# Antibody mutations against a Bacillus cereus group nucleotidyltransferase domain-containing protein

Target: MNEKAQKELHTLVKQITNTNQEVVKVILFGSYAYGSPNEDSDFDLCVLVNDTVENVREIRKQIHLSVYEIMETPIDLMVYQVSKFKARASNVVTLEYKIDKEGVVLHGEQ

Starting antibody Fv, each chain numbered sequentially: VH: EVQLVESGGGLIQPGGSLRLSCAASGLTISNYFMHWVRQAPGKGLEWVSVLRSGTTIRYADSVKGRFTISRNNSKNTLYLQMNSLRAEDTAIYYCARFGVQGNGSWGQGTLVTVSS VL: DIQMTQSPSSVSASVGDRVTITCRASQGISEFLAWYQQKPGKAPQLLIYAANKLNSGVPPRFSGSGSGTDFTLTITSLQPEDFASYYCQQADRRRRVTFGGGTKVEIK

In silico complex, binder last:
Amino acid sequence: MNEKAQKELHTLVKQITNTNQEVVKVILFGSYAYGSPNEDSDFDLCVLVNDTVENVREIRKQIHLSVYEIMETPIDLMVYQVSKFKARASNVVTLEYKIDKEGVVLHGEQ
Amino acid sequence: EVQLVESGGGLIQPGGSLRLSCAASGLTISNYFMHWVRQAPGKGLEWVSVLRSGTTIRYADSVKGRFTISRNNSKNTLYLQMNSLRAEDTAIYYCARFGVQGNGSWGQGTLVTVSS
Amino acid sequence: DIQMTQSPSSVSASVGDRVTITCRASQGISEFLAWYQQKPGKAPQLLIYAANKLNSGVPPRFSGSGSGTDFTLTITSLQPEDFASYYCQQADRRRRVTFGGGTKVEIK
């Protein structure tokens, strides 16, 4: 991953975590994490939020709005409560399993 | 207070060139997606171009290859270099920032007339 | 490119009327749809951002709704100052912008 993309991701993650206190973890997946991105590739971000969050769709919208003006490379957001993500990631045939095993953690622990 | 002030419009013959400027105050243009939008007399709004960075520049198909968007960060000024002008390029040209939380800004526009 | 189909192209209305303007996107867009008002000789002014949020200072008689591909601007009680042209606007993921063709709201 080139230096420009690394700087973009650092700036995006900092903005997300500073403006959305319920965010626990941010994981990069897809072409920028384990593929060969091109100039049309999006950042694929999996964002885990506290289980106390009831409206995940609204938090996803708020996260997207919080970074809209600063993001140059488009982002695809997947947002989960931590427990819901772990449940899905326990099944080896899911996308969440791959994200959990092969994704790049940008914020939070393991 | 954010202000965007366009200048450089005028009357030019077809095939000519013209450079528009947009001087900004109250915001640092290098931090935002900055746009040019035009409006031909009696017509609707037409997006022209956007600049964010050297790798994030887009043009409408109608101007691609003829127009170049750029900026000078030390002067906080956005530019539109217009080459190979055609009668269809006659319009008021606005520079703009499109906000997503009510924080957008438009200039008052500068008139470009392309006529023989 | 995403195309925005705005209708009607014009509407003749009286003070106090309810006016509805629609925009349809050629493919799904998220909530990043804006509505602008433009009076003759003036730059466009933002009315609605994020599909349904009023810009500061915009009267509550204006409202926006919709998601995905179909969006609506409603003026619930038209006032004399509302006779103007209205445009929807979207930006795609790469910040290419598309405006609707516009709607001229005229006094009857």

Every structure and binding outcome here is computed, not measured.

## Mutant 1

We start with R to Y at heavy-chain position 97, a CDR-H3 arginine salt-bridged to target E69. The mutation is predicted to reduce affinity. No reliable pose emerges, but tyrosine cannot replace the charge, which may be the cost.

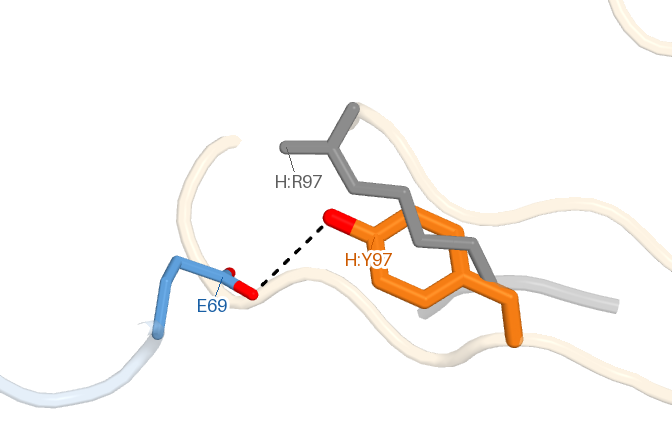
Heavy-chain R to Y at position 97 near target E69, with the old side chain gray, the new orange and the target blue. These views use one predicted model apiece and draw its polar contacts as dashes; some don't hold up in repeat predictions, and the text doesn't count them.

## Mutant 2

Heavy-chain R to H at position 52 and R to V at 97 accompany light-chain F to Y at 32. The arginines touch target E72 and E69 respectively, and the phenylalanine lies against target H64, L65 and Y68. Predicted binding is much looser. The pose is uncertain, though removing two positive charges beside glutamates is a plausible cause.

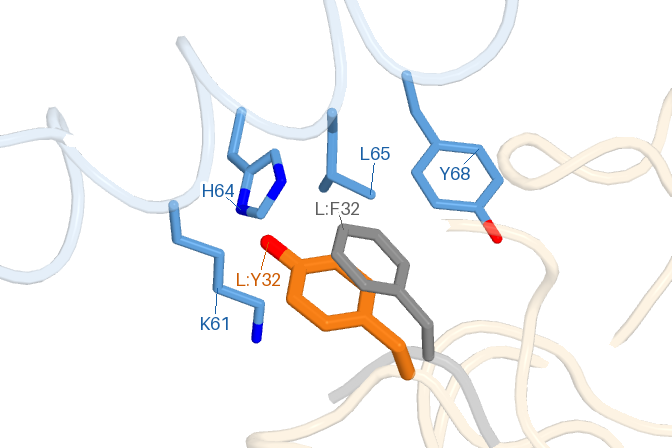
Light-chain F to Y at position 32, overlaid on the earlier pose, with target K61, H64, L65 and Y68.

## Mutant 3

The light chain takes S to L at position 30 and R to H at 95. The serine has no stable contact; the CDR-L3 arginine leans on target Y68 and hydrogen-bonds to the Y68 and M71 backbones. Predicted binding rises sharply, making this the baseline. Leucine reaches target H64, while histidine keeps the M71 bond and hydrogen-bonds to the Y68 side chain. Heavy-chain Q101 also engages target L65. Either mutation could be responsible.

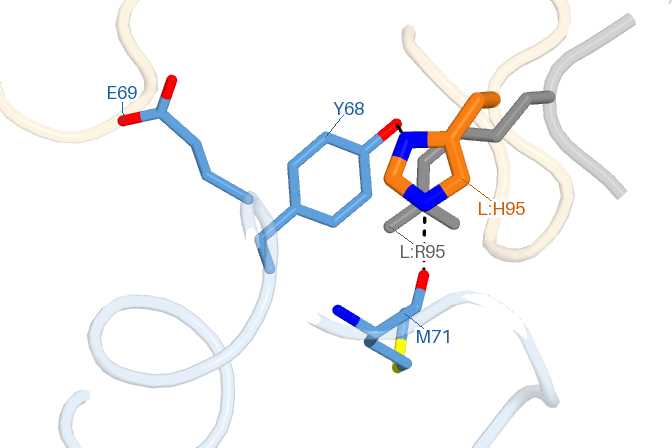
Light-chain R to H at position 95 with target Y68, E69 and M71.

## Mutant 4

Light-chain F to Y at position 32 now comes alone, in the CDR-L1 ring covering target H64, L65 and Y68. It is computed to be affinity-neutral, and the baseline stands. Tyrosine adds hydrogen bonds to H64, but light-chain E31 loses its own, perhaps an even trade.

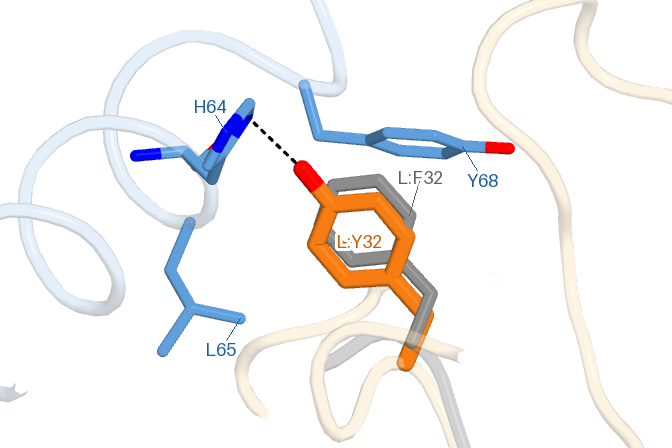
Light-chain F to Y at position 32 with target H64, L65 and Y68.

## Mutant 5

T to F at heavy-chain position 56 replaces a CDR-H2 hydrogen bond donor to target E72. The change is predicted to be neutral and is not kept. The ring rests against E72 instead, suggesting that this hydrogen bond is dispensable.

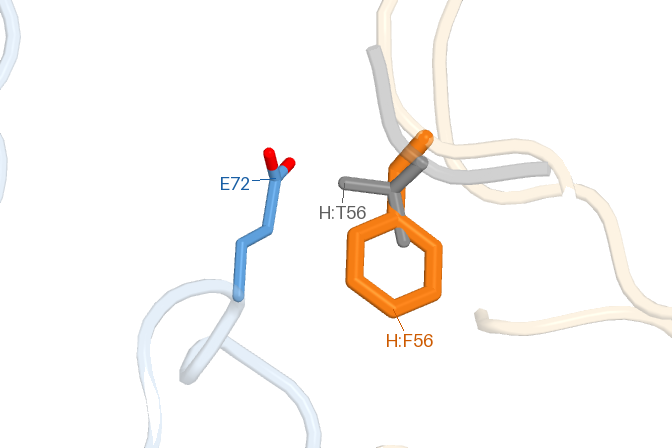
Heavy-chain T to F at position 56 with target E72.

## Mutant 6

Heavy-chain F to T at position 33 joins light-chain A to Y at 50 and H to M at 95. On the target, the phenylalanine touches E69 and E72, the alanine K61 and L65, and the histidine Y68 and M71. Modelled binding is far looser than the baseline's. Threonine only grazes E69, tyrosine loses a backbone bond to K61, and methionine shifts toward M71, E72 and P74 without histidine's hydrogen bonds. Any of these losses could matter.

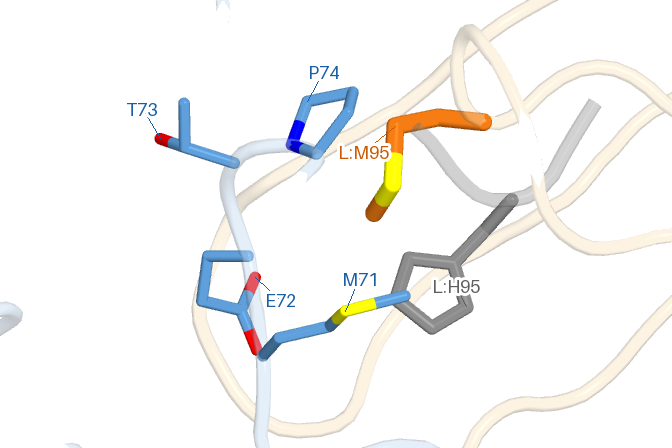
Light-chain H to M at position 95, with the old binder overlaid on the new pose, near target M71, E72, T73 and P74.

## Mutant 7

I to T at light-chain position 29 alters a CDR-L1 residue with no lasting target contact. Predicted binding goes up, and this becomes the baseline. Threonine makes no contact either, but neighboring L30 now reaches target Y68, and heavy-chain V100 shifts from target L65 to E69. I suspect the loop settles differently.

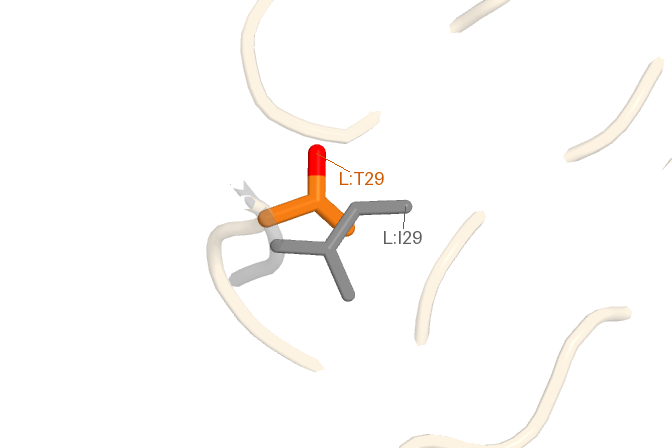
Light-chain I to T at position 29, with no target residue close enough to draw.

## Mutant 8

Next is L to K at light-chain position 30, where leucine touches target H64 and Y68. The prediction is reduced affinity. Lysine holds neither contact, so these rings probably prefer a nonpolar partner to a flexible, charged one.

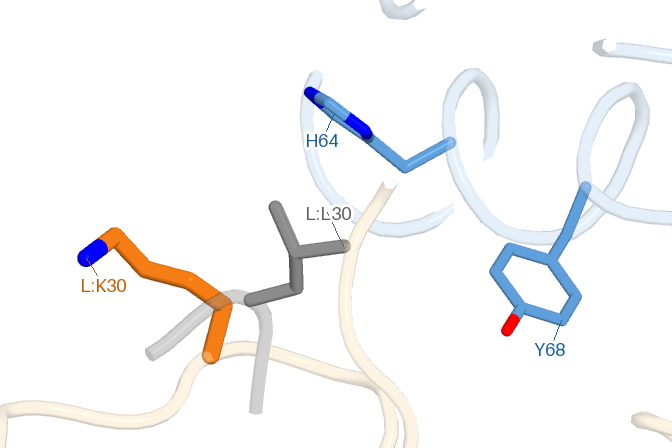
Light-chain L to K at position 30 with target H64 and Y68.

## Mutant 9

The heavy chain takes S to T at position 53, which hydrogen-bonds to target E72, and N to F at 103, which grazes target E69. The pair is predicted to reduce affinity. Threonine keeps the bond, but phenylalanine finds no partner and the heavy-chain R97 salt bridge to E69 disappears, possibly because CDR-H3 is disturbed.

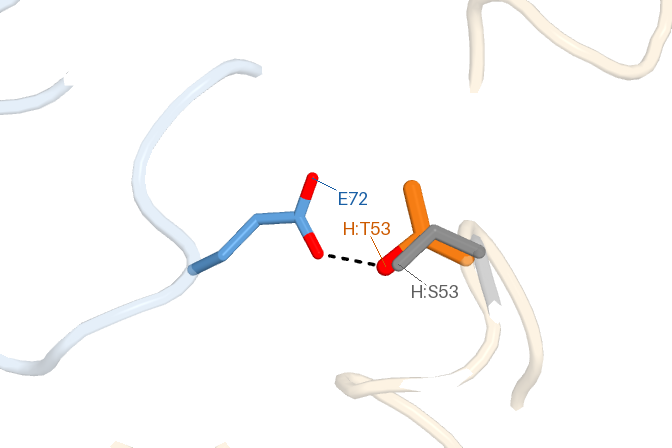
Heavy-chain S to T at position 53 with target E72.

## Mutant 10

Heavy-chain Q to E at position 101 comes with light-chain E to D at 31 and R to K at 93. On the target, the glutamine hydrogen-bonds to the L65 backbone, the glutamate pairs with R57, and the arginine bridges D42 and D76 and touches H64. Computed binding is much looser. The salt bridges survive, but the L65 bond goes. Glutamate cannot donate to a backbone carbonyl as glutamine can, making it my suspect, though it is not tested alone.

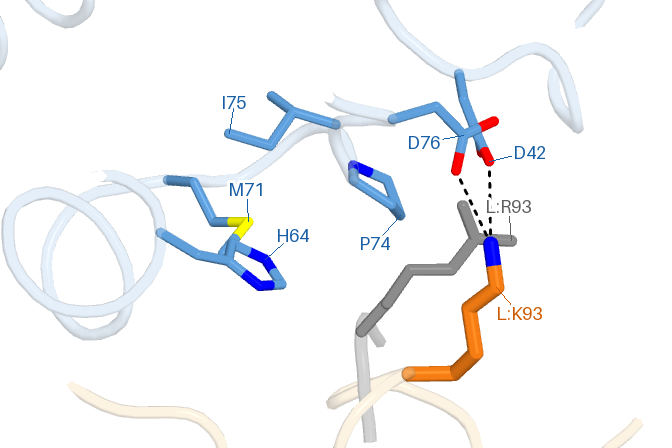
Light-chain R to K at position 93 with target D42, H64, M71, P74, I75 and D76.

## Mutant 11

Heavy-chain T to I at position 56 joins light-chain D to E at 92 and H to N at 95. The threonine hydrogen-bonds to target E72, the aspartate's backbone to target Y68, and the histidine to target Y68 and M71. Predicted binding falls steeply. With no trustworthy pose, I can only guess that changing two Y68 partners is costly.

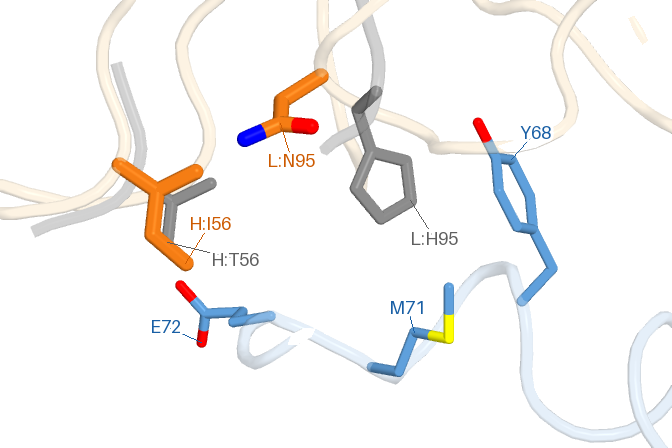
Light-chain H to N at position 95 and heavy-chain T to I at 56, overlaid on the earlier pose, with target Y68, M71 and E72.

## Mutant 12

Heavy-chain V to R at position 100 and N to R at 103 accompany light-chain R to K at 93. The valine touches target Y68 and E69, the asparagine brushes E69, and the arginine bridges target D42 and D76. The set is modelled as affinity-neutral and is not kept. Lysine preserves both bridges and R100 keeps valine's contacts, but neither new arginine pairs with E69, so the added charge seems unused.

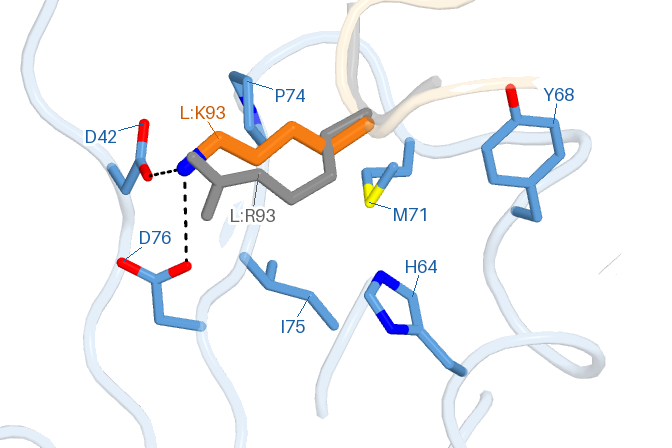
Light-chain R to K at position 93 with target D42, H64, Y68, M71, P74, I75 and D76.

## Mutant 13

Heavy-chain V to A at position 100 joins light-chain L to F at 30 and F to L at 32. All three original residues touch target Y68; the valine also meets E69, and the other two H64. This combination is predicted to reduce affinity. Position 30 loses Y68 and scarcely reaches H64, position 32 loses H64, and alanine holds E69 only through its backbone. Thinner packing overall may explain it.

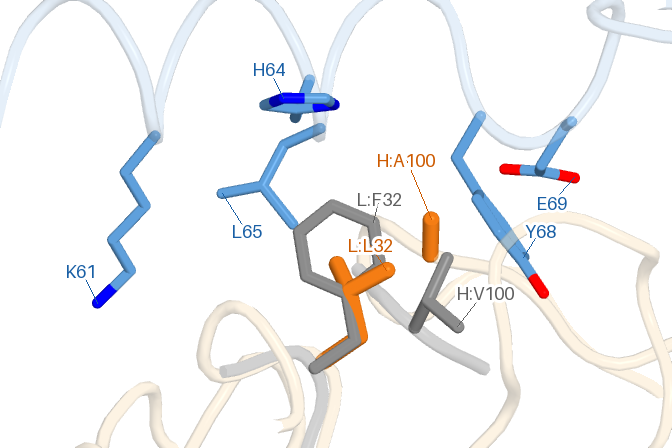
Light-chain F to L at position 32 and heavy-chain V to A at 100, with target K61, H64, L65, Y68 and E69.

## Mutant 14

Heavy-chain G to R at position 99 comes with light-chain A to H at 91 and R to K at 93. The glycine has no regular contact, the alanine touches target Y68, and the arginine bridges target D42 and D76. Predicted binding is tighter, giving a new baseline. R99 forms a salt bridge with target E69, histidine stays against Y68, and lysine keeps both bridges. The new charge pair is an attractive explanation, but it is not isolated.

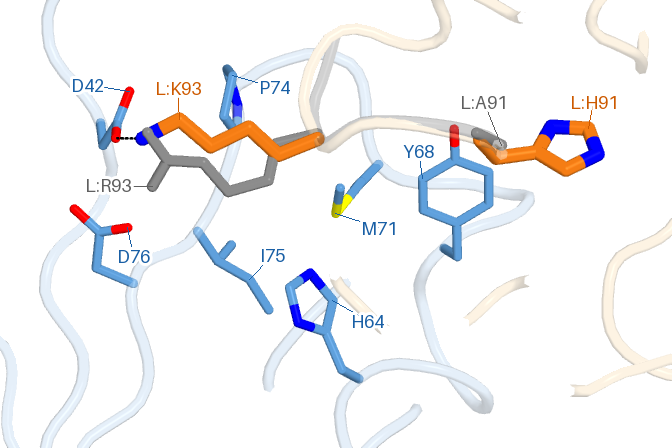
Light-chain R to K at position 93 and A to H at 91, with target D42, H64, Y68, M71, P74, I75 and D76.

## Mutant 15

Heavy-chain Y to N at position 32 and T to V at 56 join light-chain F to V at 32. The tyrosine has no stable contact, the threonine hydrogen-bonds to target E72, and the phenylalanine covers target H64, L65 and Y68. Computed binding goes up, and all three enter the baseline. Asparagine remains out of contact, heavy-chain V56 rests against E72, and light-chain V32 keeps only L65. Meanwhile heavy-chain T55 bonds to E72, light-chain A50 meets L65, and light-chain N52 bonds to target K61. Smaller side chains may let these neighbors approach.

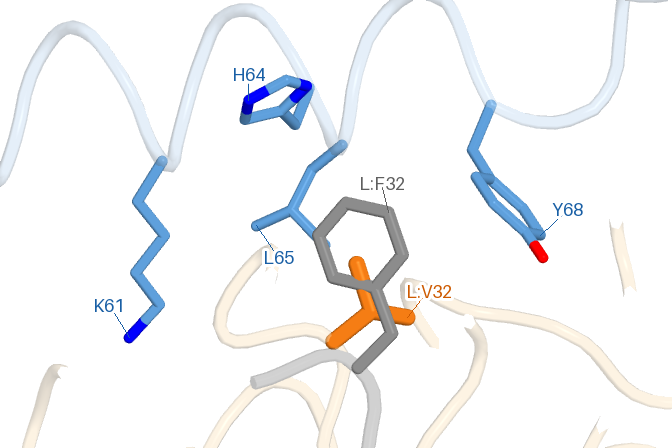
Light-chain F to V at position 32 with target K61, H64, L65 and Y68.

## Mutant 16

Heavy-chain S to D at position 53 accompanies light-chain N to R at 52 and D to Y at 92. The originals hydrogen-bond to target E72, K61 and Y68 respectively, the last through its backbone. The prediction is a large loss of affinity. Aspartate loses E72 and arginine sits near K61, so like-charge repulsion is plausible at both. Tyrosine keeps the backbone bond, but light-chain H95 loses its bond to Y68.

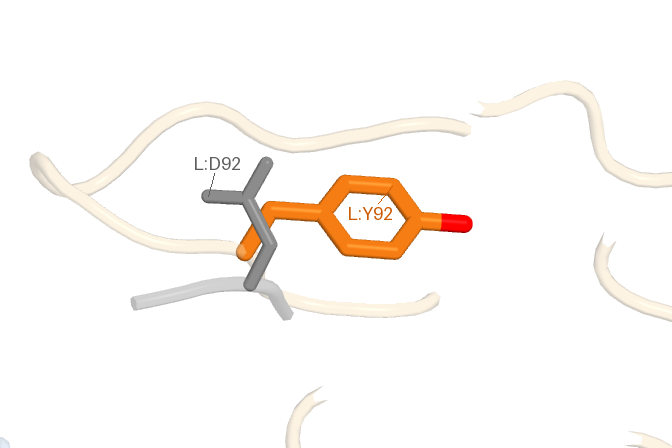
Light-chain D to Y at position 92, with no target residue close enough to draw.

## Mutant 17

Heavy-chain F to H at position 98, which skims target E69, is paired with light-chain H to Y at 95, which hydrogen-bonds to target Y68 and M71. The pair is predicted to reduce affinity greatly. Position 98 stays marginal, while tyrosine keeps the M71 bond but loses the one to Y68. Histidine's ring nitrogens may be better placed for it.

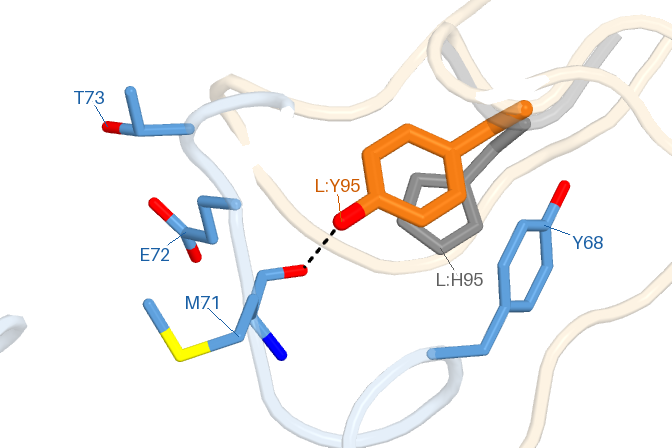
Light-chain H to Y at position 95 with target Y68, M71, E72 and T73.

## Mutant 18

The light chain takes E to D at position 31, which touches target K61, and D to Y at 92, whose backbone bonds to target Y68. Modelled binding is far looser. D31 gains salt bridges to target R57 and K61, but the position 92 bond moves to target H64, and light-chain L30, A50 and N52 lose contacts. The new bridges apparently cannot offset that rearrangement.

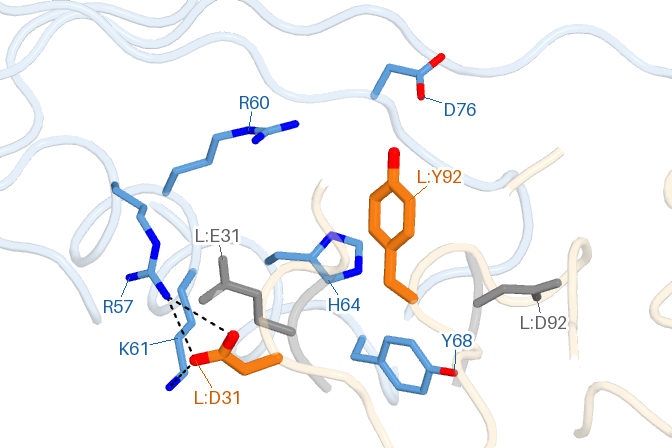
Light-chain E to D at position 31 and D to Y at 92, with target R57, R60, K61, H64, Y68 and D76.

## The resulting design

The best design is mutant 15, which retains the mutations from mutants 3, 7 and 14. It has a confidently modelled interface and is predicted to bind far better than the start.

Its sequence: VH: EVQLVESGGGLIQPGGSLRLSCAASGLTISNNFMHWVRQAPGKGLEWVSVLRSGTVIRYADSVKGRFTISRNNSKNTLYLQMNSLRAEDTAIYYCARFRVQGNGSWGQGTLVTVSS VL: DIQMTQSPSSVSASVGDRVTITCRASQGTLEVLAWYQQKPGKAPQLLIYAANKLNSGVPPRFSGSGSGTDFTLTITSLQPEDFASYYCQQHDKRHRVTFGGGTKVEIK

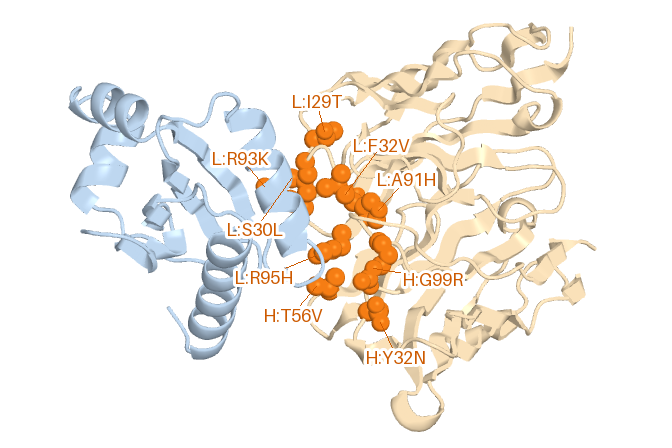
The final complex, target pale blue and binder pale orange, with side chains that differ from the start as orange spheres.

## What this target wants

The predictions favor close packing around target H64, L65 and Y68, supplied by light-chain L30, V32 and H91 and heavy-chain V100. Light-chain position 30 prefers leucine to lysine, and appears helped by threonine at 29. Position 32 need not be aromatic.

The acidic residues favor positive or hydrogen-bonding partners. Light-chain K93 and R94 serve target D42, with K93 also reaching D76. A CDR-H3 arginine serves target E69, finally from position 99. Hydroxyls at heavy-chain 53 and 55 serve target E72, while 56 can be nonpolar.

The predictions also favor keeping light-chain H95 and D92 at target Y68, heavy-chain Q101 at the L65 backbone, and light-chain N52 at K61. Every mutant replacing one of these fares much worse, though always with other mutations present. Avoid acids facing target E72, bases facing K61, and extra polar contacts that displace existing packing.